Engineer: How does a small helical protein grip a patch of methionines, prolines and alanines, edged with charged side chains and offering few hydrogen-bonding groups beyond its backbone? That is the problem this antibiotic biosynthesis monooxygenase from Pseudomonadota poses.

The target sequence is: MTIGVVAKLKIKAGHEKEFETVFGELQAAVRANEPGTKQYDLFRSKTDPQTYVVMEQYADAAALDAHRKMPHMAATGPKLMPLLDGAPVIEASDKIS

The starting 76-residue minibinder is: HNEEEKAKEEAERFFQMAFYRVEELYRRAKDRGDEKLIKAYREFLKKYRKALKEGDFWEMFLAFFNFKEKMKKLLQ

The predicted pose of the binder on its target:
Amino acid sequence: MTIGVVAKLKIKAGHEKEFETVFGELQAAVRANEPGTKQYDLFRSKTDPQTYVVMEQYADAAALDAHRKMPHMAATGPKLMPLLDGAPVIEASDKIS
Amino acid sequence: HNEEEKAKEEAERFFQMAFYRVEELYRRAKDRGDEKLIKAYREFLKKYRKALKEGDFWEMFLAFFNFKEKMKKLLQ
């Protein structure tokens, strides 16, 4: 029922602070407006400072669907895409335990 | 709700401009018979249209990003 999402993003060198600011704005909007989003946290790779991991949890499939449709998701895309150094790797998984 | 509406309008303008750019590349690919680029564009459209029907903004952005990345490889 609970869905976990892990997104791995590589950020263009020198744009890490800008990415963290953009993500922080998105994170605040998610936490304020998405009661079904249980986790939306940013982690930085310990071995590659240009690599970040977003760890997300959704109460169910409906909560994930609602997240995808939020206006703050629409607003963030244009700000985030120029910062990416390559395609994100995203994996969604069912919570087993 | 002015900020919500503004955000949607900004996203719409982004997609309009992004389509304008990729349609120009597709037109050029068709003109020179570049079957790999033509195939890549059609696959992009399929993914984008599915995301649009589902209202999935992130997947809409990813469709364009992934197509742009594939075009970089095909145009080398």

Analyst: Every structure and binding verdict here is computed, and none is measured. The binder begins with its first helix against target Pro71, Ala74, Ala75 and Pro78, while its third helix spans the surface from target Arg68 to Ile90. Each swap changes the binder, and each step is compared with the best design so far, the current lead.

Engineer: Is the p.Glu69Leu variant a stronger binder than the starting design?

Analyst: No, it is predicted to be equivalent. Binder Glu69, in the third helix, only grazes target Gly86, and leucine rests against target Ala87 instead. That nonpolar contact brings no evident gain, so the glutamate stays.

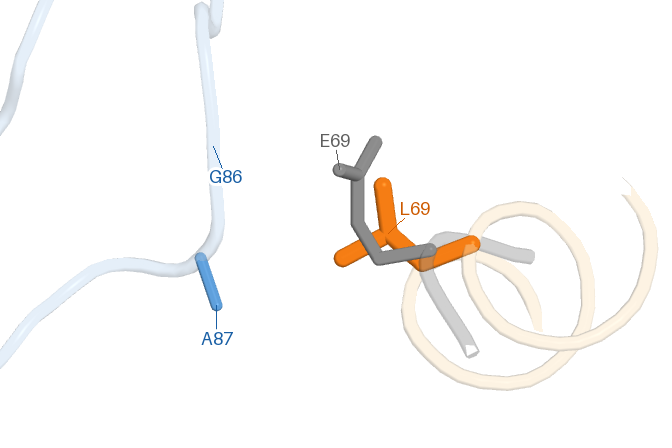
The p.Glu69Leu swap beside target Gly86 and Ala87, with the old side chain in gray, the new one in orange and target residues in blue. These views use one predicted model apiece and draw its polar contacts as dashes; only those that persist from model to model count as bonds in the text.

Engineer: How does p.Gly55Leu change binding?

Analyst: It leaves predicted binding as is. Binder Gly55, in the loop before the third helix, brushes target Arg68 and Lys69. Leucine leans on that lysine, probably too peripheral a contact to matter, and is not kept.

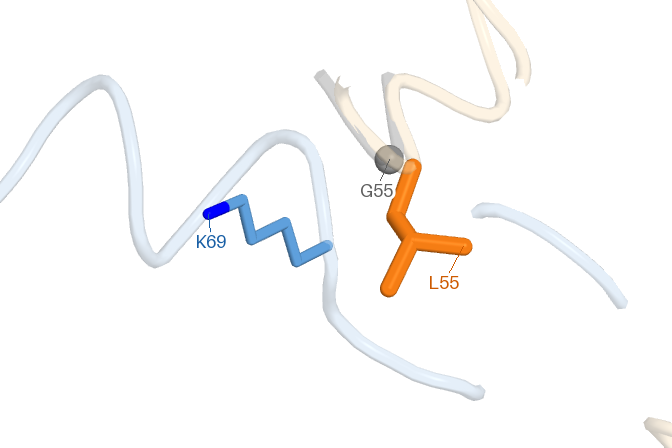
The p.Gly55Leu swap with target Lys69.

Engineer: Is p.Leu62Lys together with p.Phe65Met deleterious?

Analyst: Yes, deleterious in the model. In the lead's third helix, Leu62 sits on target Pro88, and Phe65 covers target Met81, Leu84 and Gly86 through Pro88. The variant cannot be placed reliably, so its contacts are unknown. A charge on this greasy surface is suspect, but this step cannot separate the swaps, and both are dropped.

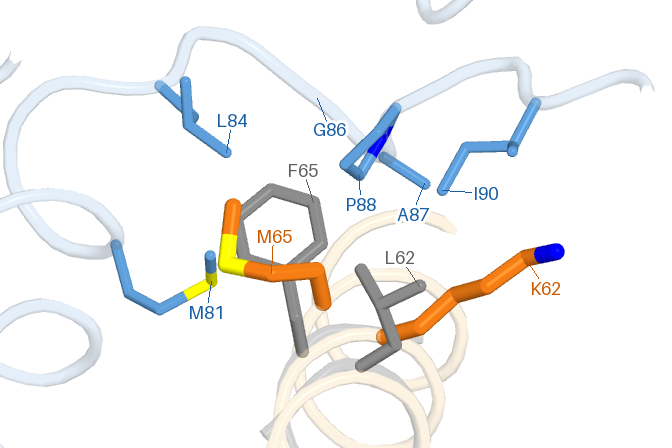
The p.Phe65Met and p.Leu62Lys swaps with target Met81, Leu84, Gly86, Ala87, Pro88 and Ile90.

Engineer: Can p.Ala11Gly with p.Phe65Met out-bind the current lead?

Analyst: Yes, by prediction it can, and both carry forward. Trimming binder Ala11 in the first helix all but removes its contact with target Ala74. Binder Met65 keeps the ring's partners except target Gly86, and binder Trp58 gains a backbone hydrogen bond to target Arg68, while a few contacts elsewhere lapse. Less bulk and more flexibility may let the helices reseat, but neither swap can claim the credit alone.

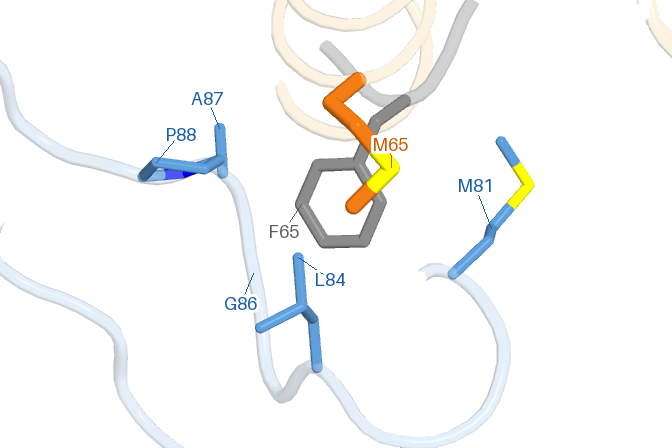
The p.Phe65Met swap with target Met81, Leu84, Gly86, Ala87 and Pro88.

Engineer: Would p.Phe57Tyr compromise the binder's hold?

Analyst: Unlikely; the modelled hold tightens, and Tyr57 joins the lead. At the start of the third helix, either ring lies against target Lys69, Met70, Met73 and Ala74, with a backbone hydrogen bond to target Arg68. Binder Glu59 now reaches that arginine and binder Met65 reaches target Gly86. The added hydroxyl has no identified partner, so the benefit may be indirect.

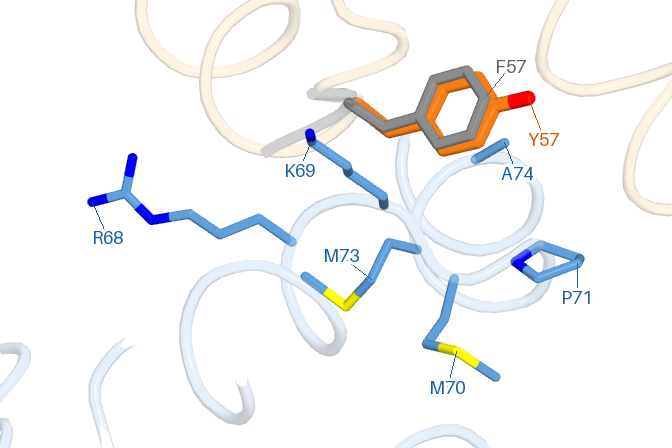
The p.Phe57Tyr swap with target Arg68, Lys69, Met70, Pro71, Met73 and Ala74.

Engineer: Does p.Trp58Leu give a stronger binder than the current lead?

Analyst: No, an equivalent one by prediction. Leucine preserves the tryptophan's backbone bond to target Arg68 and its packing against that residue and target Met73, but no longer reaches target Ile90. The large ring seems dispensable, though without a gain the lead retains it.

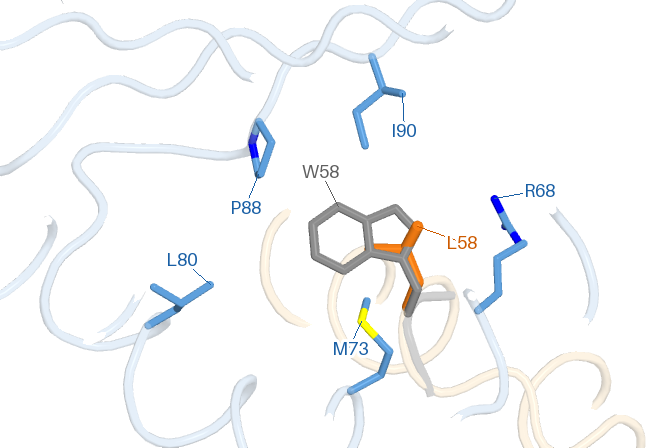
The p.Trp58Leu swap with target Arg68, Met73, Leu80, Pro88 and Ile90.

Engineer: What do p.Tyr57Arg and p.Lys68Arg together do to binding?

Analyst: They erode predicted binding severely and are discarded. Binder Tyr57 has broad contacts, whereas binder Lys68, farther along the helix, hardly meets target Met81. No trustworthy complex emerges for the variant. Replacing a ring with a positive charge near target Arg68 and Lys69 is the likelier cause, though it is not isolated.

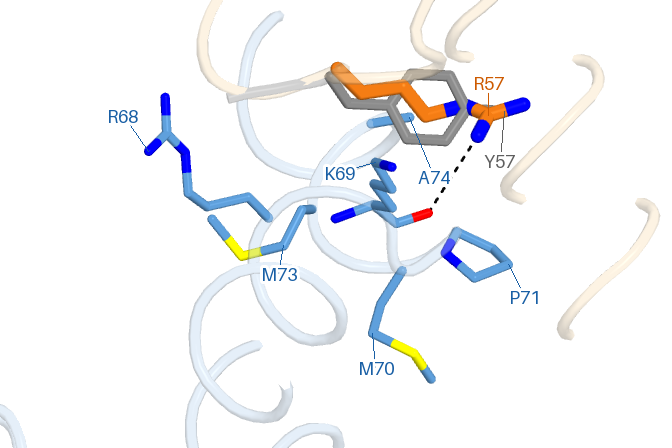
The p.Tyr57Arg swap with target Arg68, Lys69, Met70, Pro71, Met73 and Ala74.

Engineer: Is p.Leu62Lys deleterious on its own?

Analyst: Yes, strongly so in the model, and leucine stays. Binder Leu62 now nestles against target Pro88 and Ile90, and with lysine the binding arrangement again becomes uncertain. Those nonpolar residues presumably cannot compensate a charged group for losing water. This swap could therefore account for the earlier loss alongside p.Phe65Met.

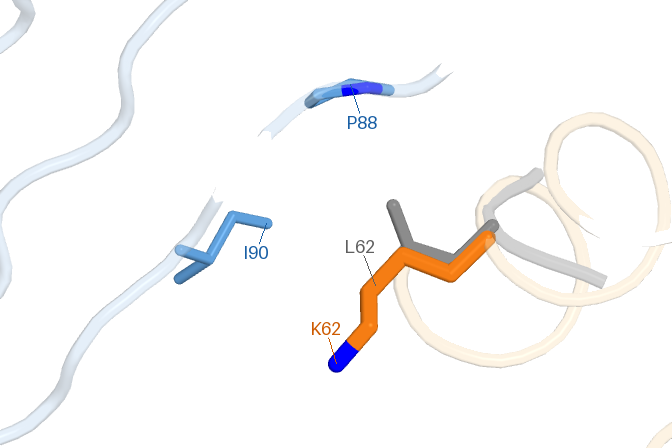
The p.Leu62Lys swap with target Pro88 and Ile90.

Engineer: Can the p.Lys8Arg variant out-bind the current lead?

Analyst: No, the prediction is a tie, so the lead is unchanged. In the binder's first helix, either side chain rests on target Pro71. Both offer a long stem and a positive tip, which the proline apparently treats alike.

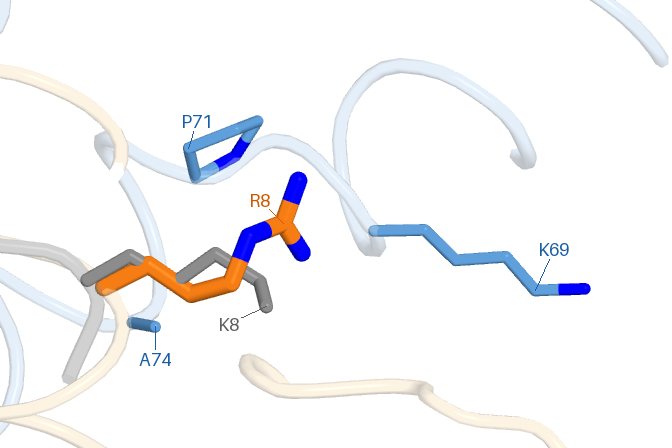
The p.Lys8Arg swap with target Lys69, Pro71 and Ala74.

Engineer: Would p.Phe15Ile compromise the hold?

Analyst: Yes, it is predicted to weaken it greatly. Binder Phe15, in the first helix, only skims target Ala74, and isoleucine makes no lasting target contact. Yet binder Lys8, Tyr57 and Glu59 lose their contacts with target Pro71, Met73 and Arg68, respectively. The ring, which stays, may support the binder's own shape.

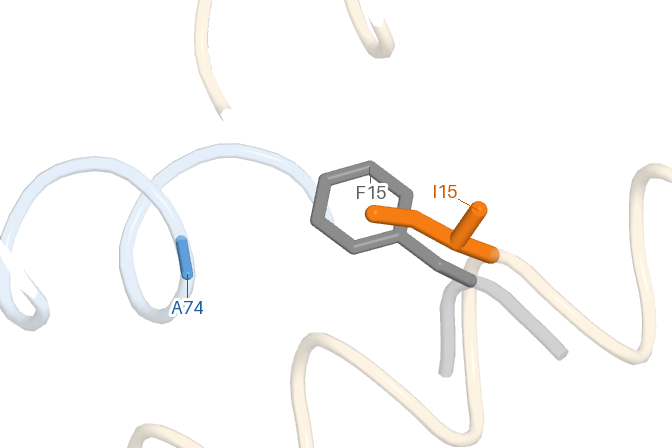
The p.Phe15Ile swap with target Ala74.

Engineer: On the present lead, does p.Glu69Leu make a stronger binder?

Analyst: No, a weaker one by prediction, so it is set aside. Binder Glu69 now hydrogen-bonds to the backbone of target Ala87. Leucine cannot make that bond and finds no stable contact. The earlier tie came when the glutamate had no such bond, suggesting that a swap's cost depends on the surrounding design.

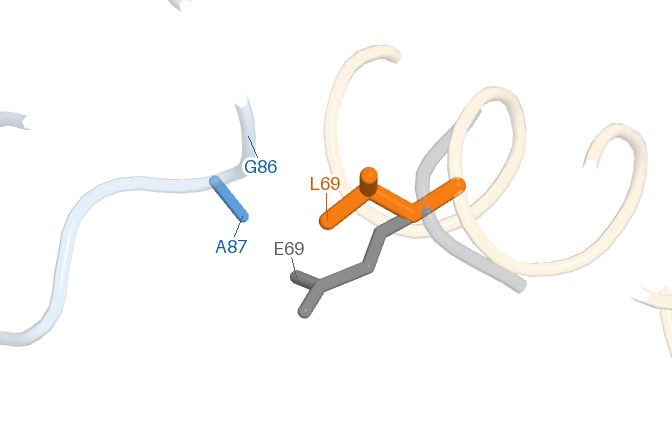
The p.Glu69Leu swap with target Gly86 and Ala87.

Engineer: How does p.Glu69Asp change binding?

Analyst: It boosts predicted binding and is carried forward. Aspartate keeps the bond to target Ala87 and adds packing against target Gly86 and Ala87. One carbon shorter, it may fit this loop more snugly. The gain comes despite binder Lys68 nearing the similarly charged target Lys12.

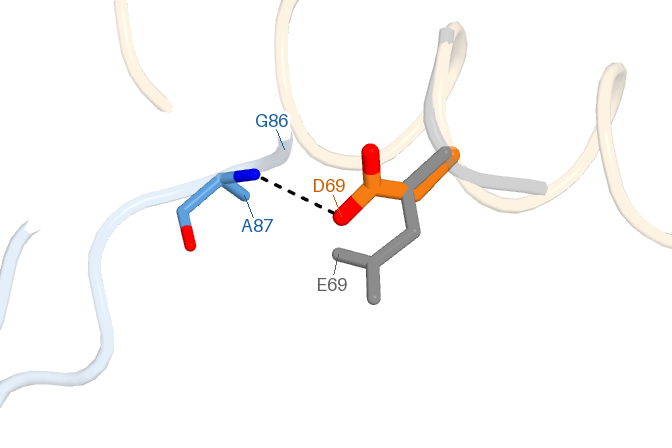
The p.Glu69Asp swap with target Gly86 and Ala87.

Engineer: Is p.Leu62Glu deleterious?

Analyst: Yes, the computed loss is large, and Leu62 remains. Glutamate gives up leucine's packing on target Pro88 and Ile90, making only glancing contact with target Arg68 and Ile90. Both charges fare badly here, which points to a need for a nonpolar side chain.

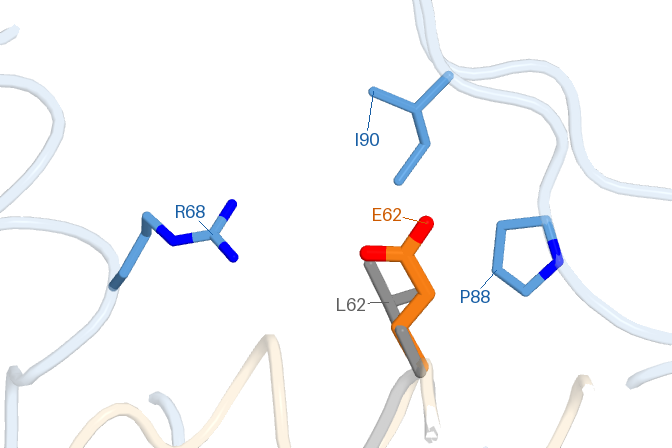
The p.Leu62Glu swap with target Arg68, Pro88 and Ile90.

Engineer: With Asp69 in the binder, can p.Lys8Arg out-bind the current lead?

Analyst: No, it ties again in the model. Arginine simply takes over lysine's contact with target Pro71, and the lead keeps Lys8.

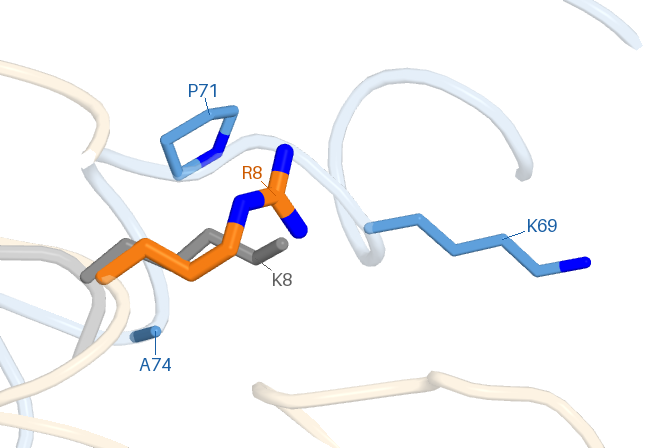
The p.Lys8Arg swap with target Lys69, Pro71 and Ala74.

Engineer: Would p.Phe15Met compromise the hold?

Analyst: Yes, the model says it likely would, so Phe15 stays. Methionine reaches target Met81, where phenylalanine only skims target Ala74, but binder Phe14, Tyr57 and Trp58 lose contact with target Gly77, Met73 and Pro88, respectively. As with isoleucine, removing the ring seems to unsettle packing elsewhere.

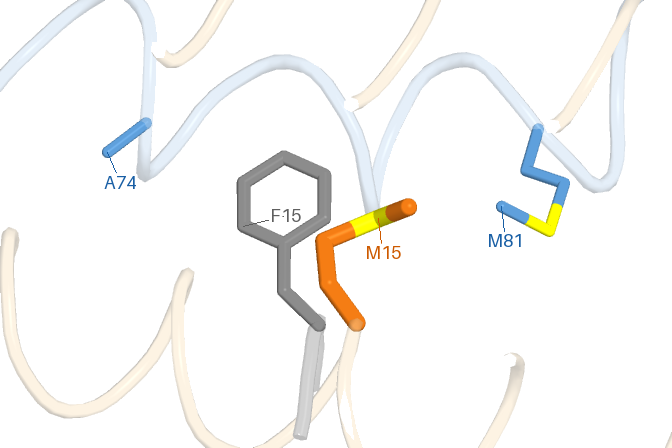
The p.Phe15Met swap with target Ala74 and Met81.

Engineer: Is the p.Phe14Gly variant a stronger binder than the current lead?

Analyst: Yes, it is predicted to be stronger and becomes the lead. Binder Phe14 covers target Gly77, Pro78 and Met81, whereas glycine scarcely reaches Pro78. However, neighboring binder Phe15 now settles onto target Ala74, Pro78 and Met81. The first ring may have been keeping the second from a better fit, so a residue with many contacts can still be an obstacle.

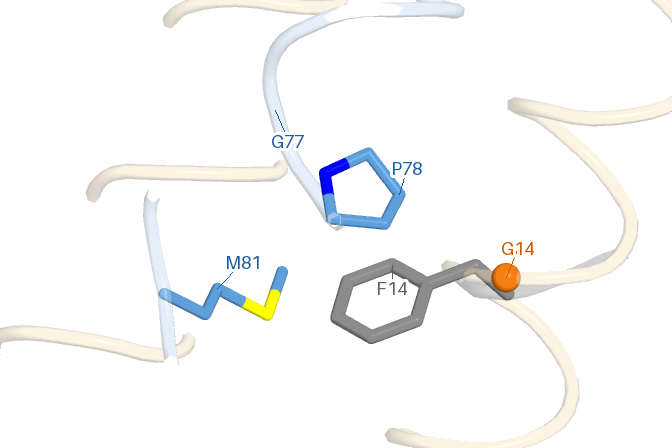
The p.Phe14Gly swap with target Gly77, Pro78 and Met81.

Engineer: What do p.Phe15Tyr and p.Phe61Val together do to binding?

Analyst: They erode it in the prediction, and neither is kept. Binder Tyr15 retains phenylalanine's partners. In the third helix, binder Phe61 spans target Gly77, Leu80, Met81, Leu84 and Pro88, while valine reaches only Gly77 and Met81. That lost coverage is the plausible cause, although the new hydroxyl could contribute.

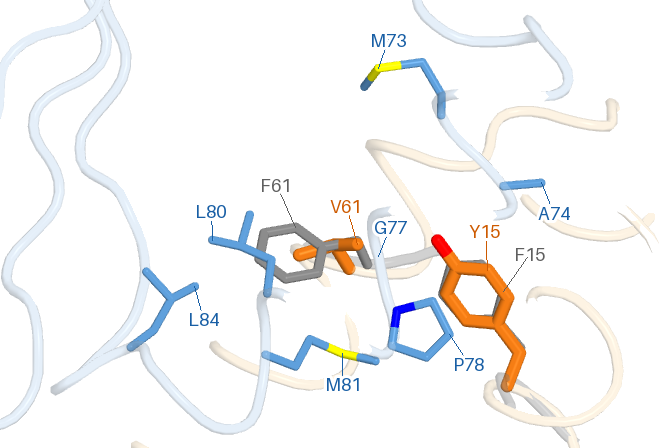
The p.Phe15Tyr and p.Phe61Val swaps with target Met73, Ala74, Gly77, Pro78, Leu80, Met81 and Leu84.

Engineer: Is p.Asp69Ala deleterious?

Analyst: No, it is computed to be neutral, and Asp69 stays. Alanine loses the bond to target Ala87 and the packing on target Gly86, keeping just a faint touch on Ala87. The bond is thus not essential in this lead. Since aspartate outdoes glutamate and leucine never helps, shortness may matter more than polarity.

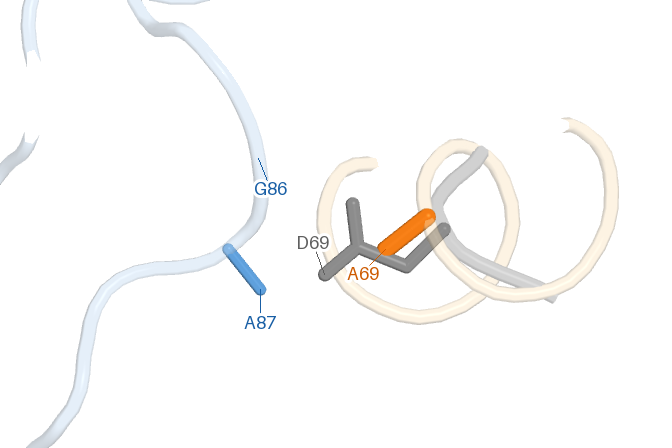
The p.Asp69Ala swap with target Gly86 and Ala87.

Engineer: Can p.Lys8Arg with p.Trp58Leu out-bind the current lead?

Analyst: Yes, the prediction says it can, and both are kept. Binder Arg8 stays on target Pro71, now joined by binder Ala7. Binder Leu58 keeps packing on target Arg68 and Met73 but loses the backbone bond and the contact with target Ile90. Each swap alone ties on earlier leads, so the gain may reflect the pairing or the changed background; the contacts do not settle it.

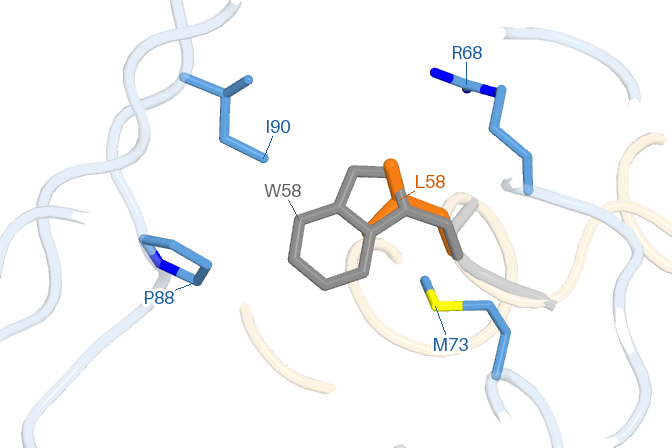
The p.Trp58Leu swap with target Arg68, Met73, Pro88 and Ile90.

Engineer: Which design comes out best overall?

Analyst: That last one, which is predicted to bind far better than the start and has a confidently modelled interface. It carries p.Lys8Arg, p.Ala11Gly, p.Phe14Gly, p.Phe57Tyr, p.Trp58Leu, p.Phe65Met and p.Glu69Asp.

Its sequence is: HNEEEKAREEGERGFQMAFYRVEELYRRAKDRGDEKLIKAYREFLKKYRKALKEGDYLEMFLAFMNFKDKMKKLLQ

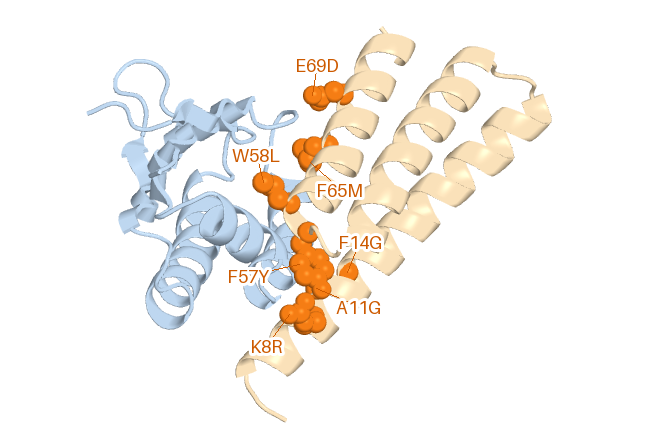
The whole final complex, with the target in pale blue, the binder in pale orange and the side chains that differ from the start as orange spheres.

Engineer: So what does this target want from a binder?

Analyst: The predictions favor a nonpolar core supplied mainly by the third helix. Binder Tyr57 lies over target Lys69, Met70, Met73 and Ala74, Phe61 spans target Gly77 to Pro88, Leu62 covers target Pro88 and Ile90, and Met65 sits beside target Met81 and Leu84. Leucine suffices at binder position 58. In the first helix, they favor phenylalanine at 15 with glycine making room at 14.

Polar contacts belong at the rim, where binder Asp56 and Glu59 form salt bridges with target Arg68 and binder Lys72 pairs with target Asp85, though no swap tests these directly. A short side chain suits binder position 69. The predictions argue against either charge at binder position 62 and against losing the ring at 15. More tentatively, because those swaps come in pairs, they also disfavor arginine at 57 and a small side chain at 61.